Tuning a nanobody against the flagellar chaperone FliS

The target was FliS, a flagellar export chaperone from Pseudomaricurvus, and the binder was a nanobody. Every structure and binding effect described here was computed, and none was measured. Residues are numbered sequentially along each chain, without an antibody numbering scheme.

Target sequence: MKGPELYRQIDLKAKVYSASPHQLIALMYEGVLTSLAEARQAMESNQLSAKGQHITKAITILSGLRESLDLSIESDFPHNLDNLYDYMQRRLLQASTEMDVSMIEEVSELLLVVKSGWDQIKPQRPESR

Starting nanobody: EVQLVESGGGLVQPGGSLRLSCAASDYISSFKVLGWYRQAPGKGREFVAAILRYDIELYADSVKGRFTISRDNSKNTVYLQMNSLRAEDTAVYYCAAAERIISLYYYWGQGTQVTVSS

A model of the two together, with the target as the first chain:
């Protein structure tokens, strides 16, 4: 038995079954919706630099949402949701290029449907221990 | 096995600032979630801030505008800059990491105490 290793602490993992993953995704949806509202306002005020910044932020958060999906599971749902996020990103680029507020509103409405479904999911109850 | 070690806590007056650091034993670039949670005495652990891939930053409403999360992959470290501290920010702050956002167990540090008091 080695002397110094006798004092090693036991590694502990704490399982957290709080609403934390659910909350992170909800905050991402809110972030996209906020950025889209700001982009719409910037387009209506002809503020091209601000509009570009807000569209880029929305697209970036959508990339994070796509990265959160587990595409290795055998189900069409994650792939369909990934395709929907991809469509949103492509539509936002088009909205920015054409200065078309209605395309931003289209993406916002789609995202509100997705967010509504997400908000209705209750976090899984923690396992004992 | 991942180990996370927090540092930078302490006693500070209201309105003051602290910078927390979290050193990881594994490359932080391999985690999709790096973040900070806190637990005040007698309360549950609550979310404070997270940094995701593409440097997406998320904040609890109670800290938005006052706290900034960042990371330095070359130092394998996550930071939380805390400005305009209030008594309500008093808590043990925990660094957290996860390989995926959804349906994952998080790795946790041992915590660092932050006390905001006159």
């Amino acid at each position: 038995m080695k002397g110094p290793e006798l004092y090693r602490q036991i590694d502990l993992k704490a399982k957290v079954y709080s609403a934390s993953p659910h909350q992170l995704i909800a905050l991402m949806y809110e972030g996209v919706l906020t950025s889209l509202a700001e982009a719409r306002q910037a387009m209506e005020s002809n503020q091209l630099s601000a509009k570009g910044q807000h569209i880029t932020k929305a697209i970036t958060i959508l990339s994070g949402l796509r990265e959160s999906l587990d595409l290795s599971i055998e189900s069409d749902f994650p792939h369909n949701l990934d395709n929907l996020y991809d469509y949103m990103q492509r539509r936002l680029l088009q909205a920015s290029t054409e200065m078309d507020v209605s395309m931003i509103e289209e993406v916002s409405e789609l995202l509100l449907v997705v967010k509504s479904g997400w908000d209705q999911i209750k976090p899984q109850r923690p396992e004992s221990r | 096995e991942v180990q996370l070690v927090e540092s930078g806590g302490g006693l500070v007056q209201p309105g003051g600032s602290l910078r927390l650091s979290c050193a990881a034993s594994d490359y932080i670039s391999s985690f999709k979630v790096l973040g900070w949670y806190r637990q005040a005495p007698g309360k549950g652990r609550e979310f404070v801030a997270a940094i995701l891939r593409y440097d997406i930053e998320l904040y609890a409403d109670s800290v938005k505008g006052r706290f900034t999360i960042s990371r330095d992959n070359s130092k394998n470290t996550v930071y939380l800059q805390m400005n305009s501290l209030r008594a309500e920010d008093t808590a043990v702050y925990y660094c957290a990491a996860a390989e995926r956002i959804i349906s994952l167990y998080y790795y946790w540090g041992q915590g660092t105490q932050v006390t905001v008091s006159s």

The starting design, which was the first running best, sat against a mostly helical face of FliS. Its Val33, Phe47, Leu52, Leu58, Ile101 and Ile102 together covered a hydrophobic patch formed by the target's Leu24, Ile25, Leu27 and Met28. Nearby, the nanobody's Tyr54 and Ile56 lay along the target helix running from Thr60 to Glu67. Its Lys32 and Arg53 made salt bridges with the target's Glu67, and its Arg100 made one with Asp70.

1. The first trial combined L58M, Y59R and I102M. In CDR2, Leu58 had rested on the target's Leu24, Leu27 and Met28, while Tyr59 grazed Leu27. In CDR3, Ile102 had touched the target's Ile25. Predicted binding was reduced, and no reliable pose emerged. The hydrophobic fit may have been disturbed, but no single mutation could be blamed.

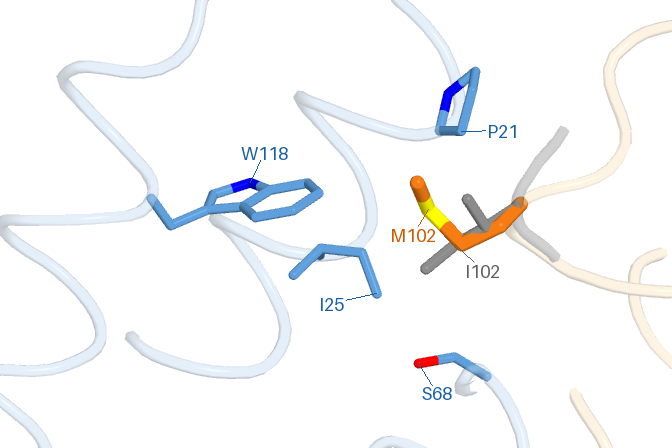
I102M is shown with the old side chain in gray, the new one in orange, and the target's Pro21, Ile25, Ser68 and Trp118 in blue. Dashes in these pictures mark polar contacts in a single prediction; some don't hold up in repeat predictions, and the text doesn't count them.

2. Next came R53S, L58P and I101E. Arg53 had paired with the target's Glu67, Leu58 had covered the hydrophobic patch, and Ile101 had contacted the target's Leu24, Ile25, Met28 and Ser68. The variant was predicted to bind more weakly, and its placement was uncertain. A charge among greasy side chains and a proline in a strand were both plausible causes.

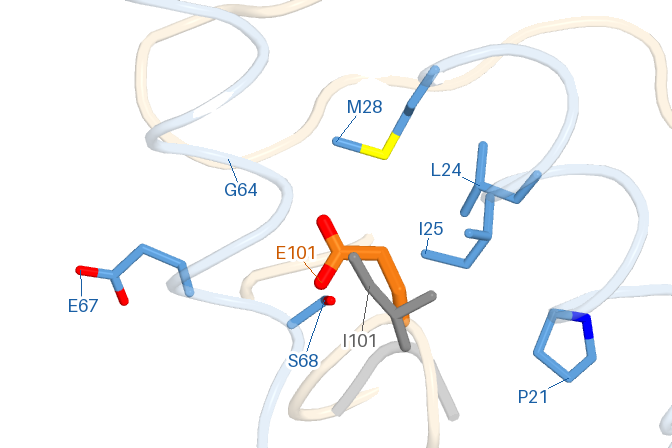
I101E is shown near the target's Leu24, Ile25, Met28 and Ser68.

3. L104N changed a CDR3 leucine that had no consistent contact with FliS. Predicted binding improved, and this became the running best. Asn104 only brushed the target's Tyr17, and the nanobody's Ile101 lost contact with Leu24, so the contacts did not explain the gain.

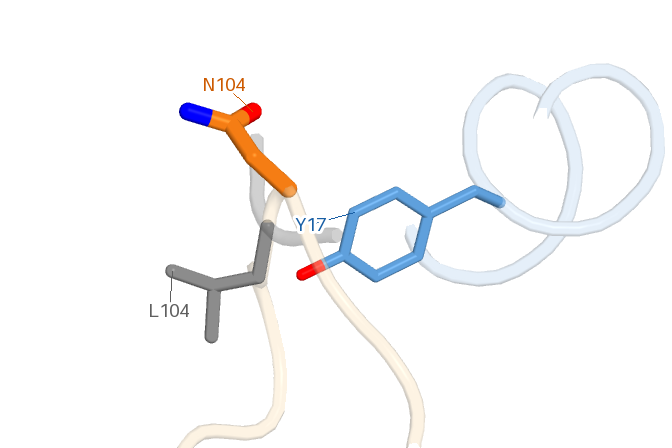
L104N is shown beside the target's Tyr17.

4. I56A, Y59N and N104D were tried together. Ile56 had leaned on the target's Thr60 and Ile61, while Tyr59 and Asn104 had only grazed its Leu27 and Tyr17, respectively. The set was predicted to be very harmful and gave no dependable pose. Shrinking Ile56 may have removed useful packing, though the other mutations could have contributed.

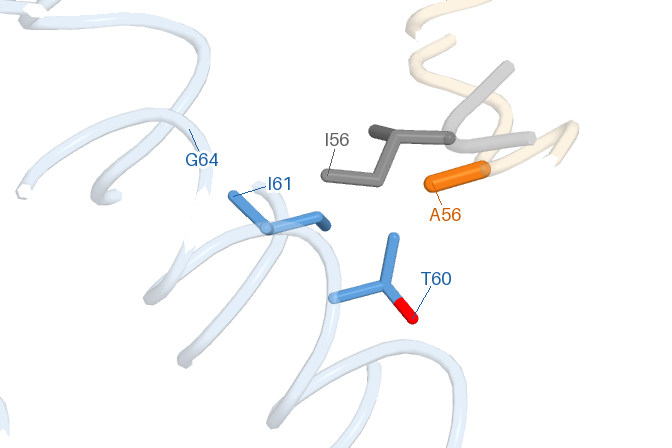
I56A is shown with the target's Thr60, Ile61 and Gly64.

5. L52V shortened a CDR2 side chain that touched the target's Met28. Predicted binding was essentially unchanged, and the running best kept its leucine. Valine still reached Met28 in a shifted pose, where the nanobody's Ile101 traded Met28 for Glu67 and its Tyr54 left Ser63. A somewhat smaller hydrophobic residue apparently sufficed.

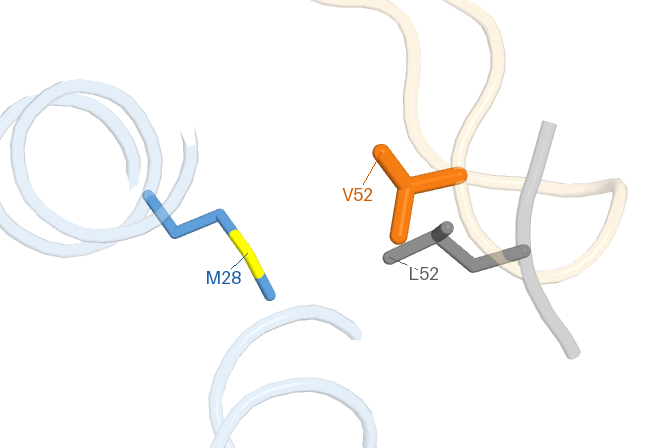
L52V is shown next to the target's Met28.

6. Y54T replaced the CDR2 tyrosine lying against the target's Thr60 and Ser63. Predicted binding fell sharply, with no convincing pose. Threonine retains a hydroxyl, but probably could not cover the helix as a broad, flat ring did.

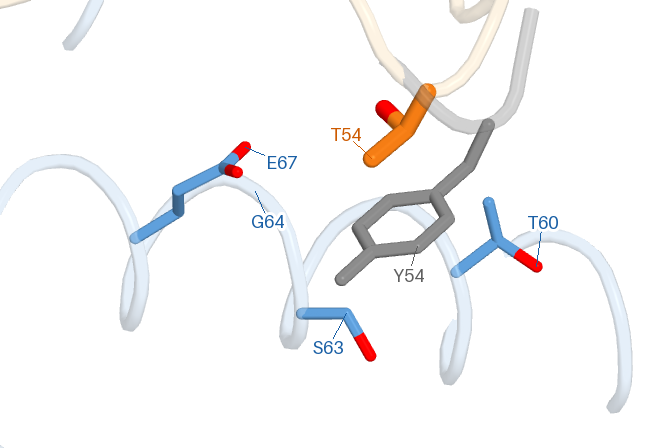
Y54T is shown along the target's Thr60, Ser63, Gly64 and Glu67.

7. Y106V changed a CDR3 tyrosine that made only glancing contact with the target's Lys13, Tyr17 and Leu24. The variant was predicted to bind far more weakly and could not be placed reliably. Such light contacts hardly explained the loss, so the tyrosine may have been supporting the shape of its own loop.

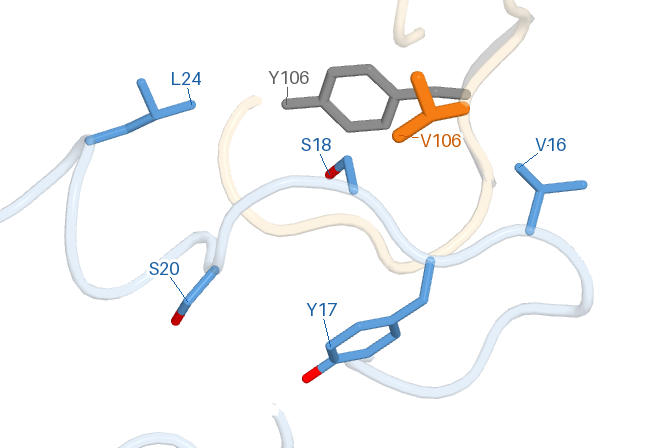
Y106V is shown near the target's Val16, Tyr17, Ser20 and Leu24.

8. This trial made L52G, Y54R and Y106L. Leu52 had touched the target's Met28, Tyr54 its Thr60 and Ser63, and Tyr106 had skimmed its Lys13, Tyr17 and Leu24. Predicted binding was greatly reduced, leaving the pose unresolved. That fitted the earlier losses on replacing either tyrosine, although the mutations' separate effects were unknown.

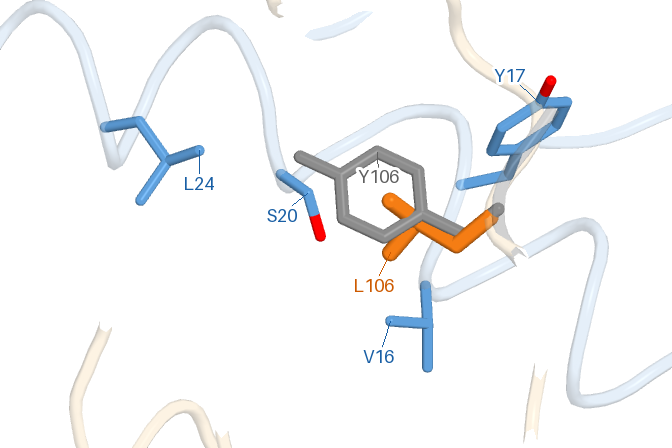
Y106L, overlaid on the earlier design's pose, is shown near the target's Val16, Tyr17, Ser20 and Leu24.

9. I56R put a long, charged side chain where isoleucine had met the target's Thr60 and Ile61. It was predicted to be very harmful, and no trustworthy pose was found. This spot probably suited a compact hydrophobic residue, and the target's nearby Lys57 may also have repelled arginine.

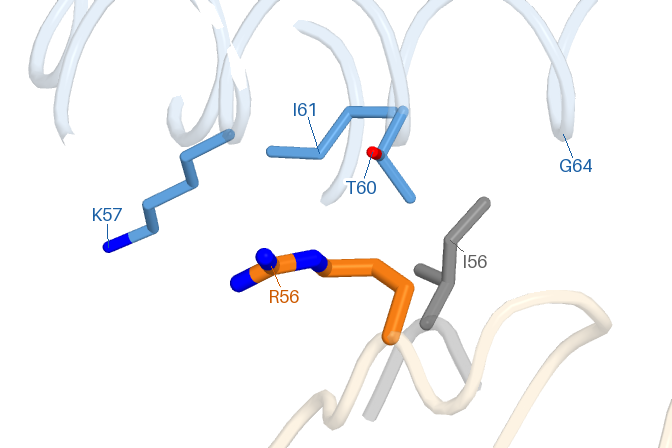
I56R is shown with the target's Lys57, Thr60, Ile61 and Gly64.

10. R53G removed the CDR2 side chain that lay against the target's Glu67 and formed a salt bridge with it. The variant was predicted to bind more tightly and became the running best. Glycine made no lasting contact, but the nanobody's Ile101 regained the target's Leu24. The exposed salt bridge may have been worth little in this setting, where Lys32 also paired with Glu67.

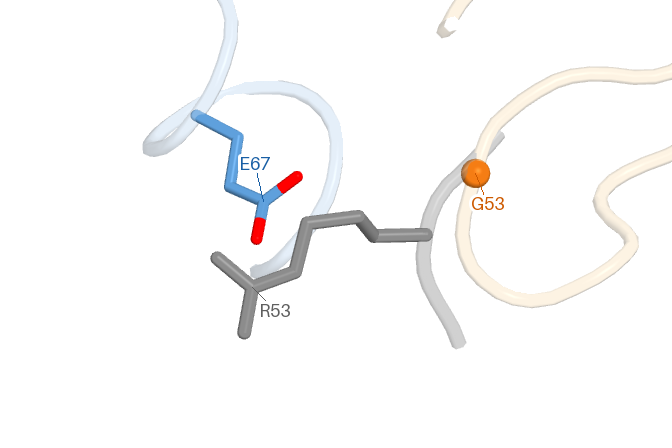
R53G is shown beside the target's Glu67.

11. K32S, in CDR1, took away the lysine's salt bridge to the target's Glu67. Predicted binding improved, and the mutation was carried forward. Ser32 had no persistent contact, and the pose shifted. The smaller side chain perhaps let the nanobody settle more comfortably, though the contacts offered no direct explanation.

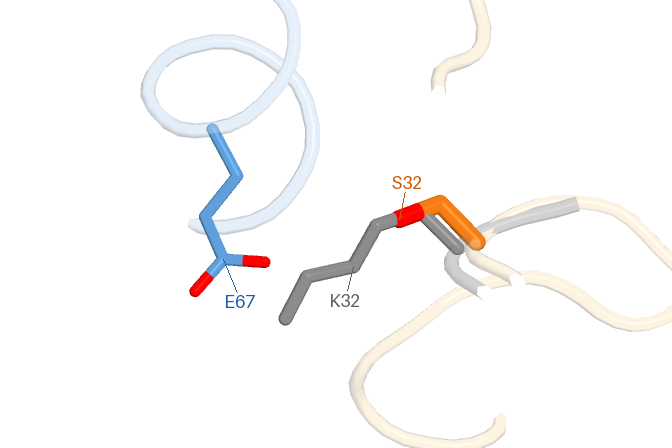
K32S is shown beside the target's Glu67.

12. V33M, G53R and Y105N came together. Val33, in CDR1, had touched the target's Leu24, while neither Gly53 nor, by then, Tyr105 had a stable contact. The combination was predicted to be helpful and became the running best. Met33 stayed on Leu24, the restored Arg53 paired with Glu67 again, and Asn105 remained free. The nanobody's Tyr54 lost contact with Thr60 and Glu67. Methionine may have filled the space better, or arginine may have fitted better without Lys32, but neither idea was tested alone.

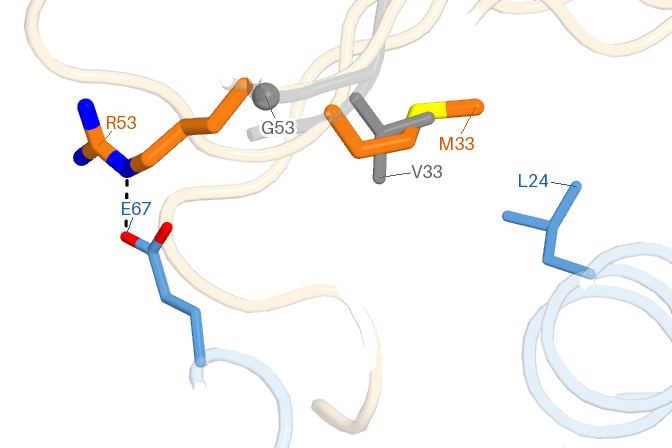
V33M and G53R are shown with the target's Leu24 and Glu67.

13. R100G removed a CDR3 arginine that hydrogen-bonded to the backbone of the target's Leu69 and rested against Asp70. Predicted binding dropped steeply, and the model offered no secure pose. The arginine likely anchored this edge of the interface, and glycine may also have loosened CDR3.

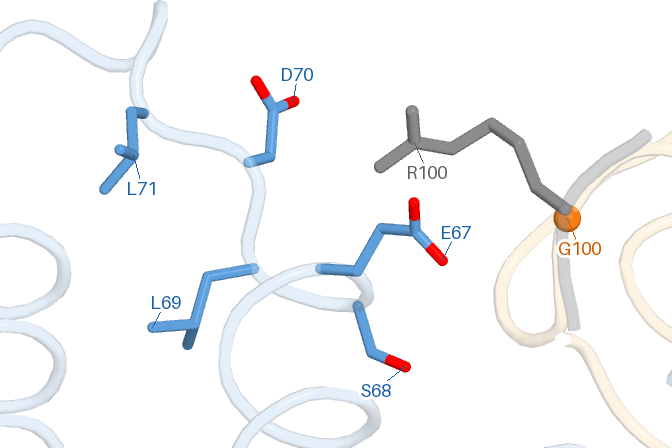
R100G is shown near the target's Ser68, Leu69 and Asp70.

14. L58I, N104R and Y106F were combined. Leu58 had contacted the target's Leu24, Leu27 and Met28, Asn104 had brushed its Lys15, and Tyr106 now lay on its Pro21. The design was predicted to bind much more weakly, with no clear pose. Altered branching at 58, a positive charge near the target's Lys15, or the lost hydroxyl at 106 could each have mattered.

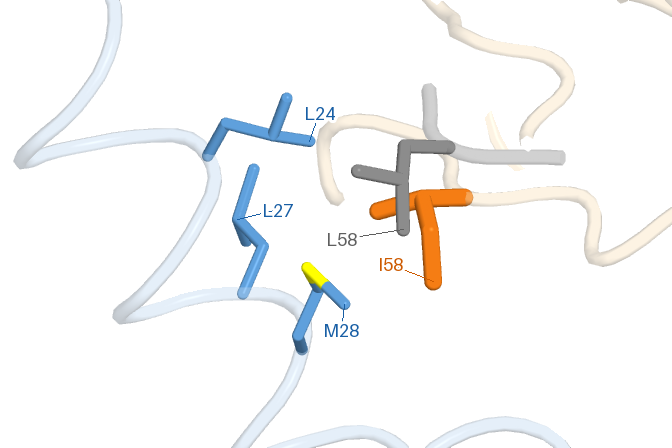
L58I is shown with the target's Leu24, Leu27 and Met28.

15. N105R changed a CDR3 residue with no regular contact with FliS. Predicted binding was about the same, so Asn105 stayed. Arginine found no steady partner either, suggesting that this position faced mostly solvent.

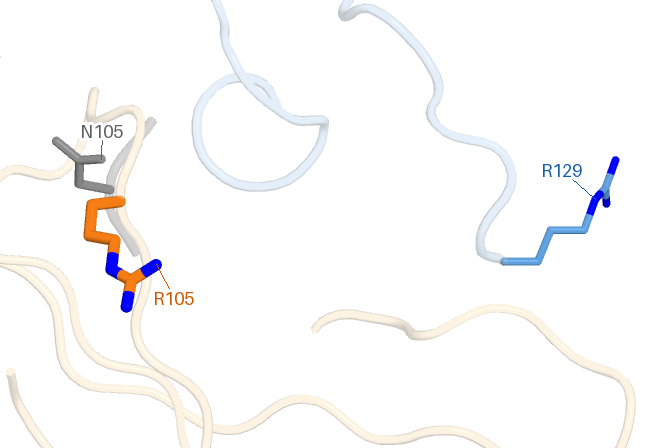
N105R is shown with the target's Arg129.

16. I102L reshaped a CDR3 side chain touching the target's Ile25 and Ser68. The swap was predicted to be harmless but no real gain, and it was not kept. Leucine reached the target's Tyr17, Pro21, Ile25 and Trp118, while the nanobody's Arg100 lost its packing against Asp70. The gains and losses may have cancelled.

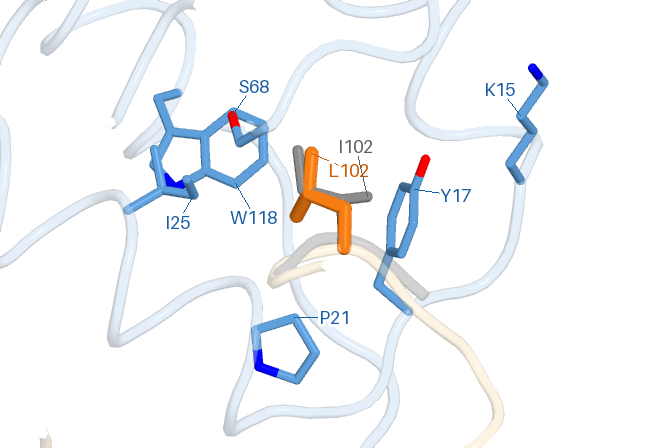
I102L is shown among the target's Tyr17, Pro21, Ile25, Ser68 and Trp118.

The best design overall came from trial 12 and differed from the start by K32S, V33M, L104N and Y105N. It was predicted to bind far more tightly than the starting nanobody, with a confidently modelled interface in which Ser32 hydrogen-bonded to the target's Glu67.

Final nanobody: EVQLVESGGGLVQPGGSLRLSCAASDYISSFSMLGWYRQAPGKGREFVAAILRYDIELYADSVKGRFTISRDNSKNTVYLQMNSLRAEDTAVYYCAAAERIISNNYYWGQGTQVTVSS

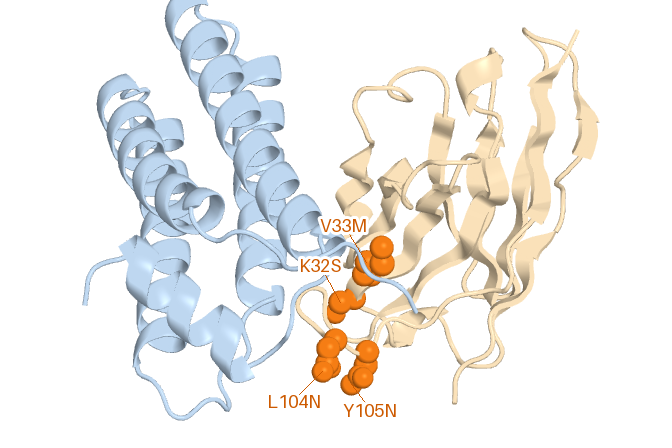
The final complex is shown with the target in pale blue, the binder in pale orange, and side chains that differ from the start as orange spheres.

The predictions favored hydrophobic cover for the target's Leu24, Ile25, Leu27 and Met28, supplied by nanobody positions 33, 47, 52, 58, 101 and 102. Modest hydrophobic swaps were tolerated at 52 and 102, whereas Leu58 and Ile101 were only ever changed in combinations that fared worse. The nanobody's Tyr37 hydrogen-bonded to the target's Ser20 beside this patch.

Around it, the predictions favored tyrosine at nanobody position 54 against the target's Ser63 and Gly64, isoleucine at 56 against Thr60 and Ile61, arginine at 100 beside Leu69 and Asp70, and tyrosine at 106 by Pro21. They also favored serine over lysine at 32 and asparagine over leucine at 104, and did not reward having two salt bridges to the target's Glu67. The changes they argued against most clearly were shrinking the nanobody's Tyr54, Arg100 or Tyr106, and putting a long, positively charged side chain at 56.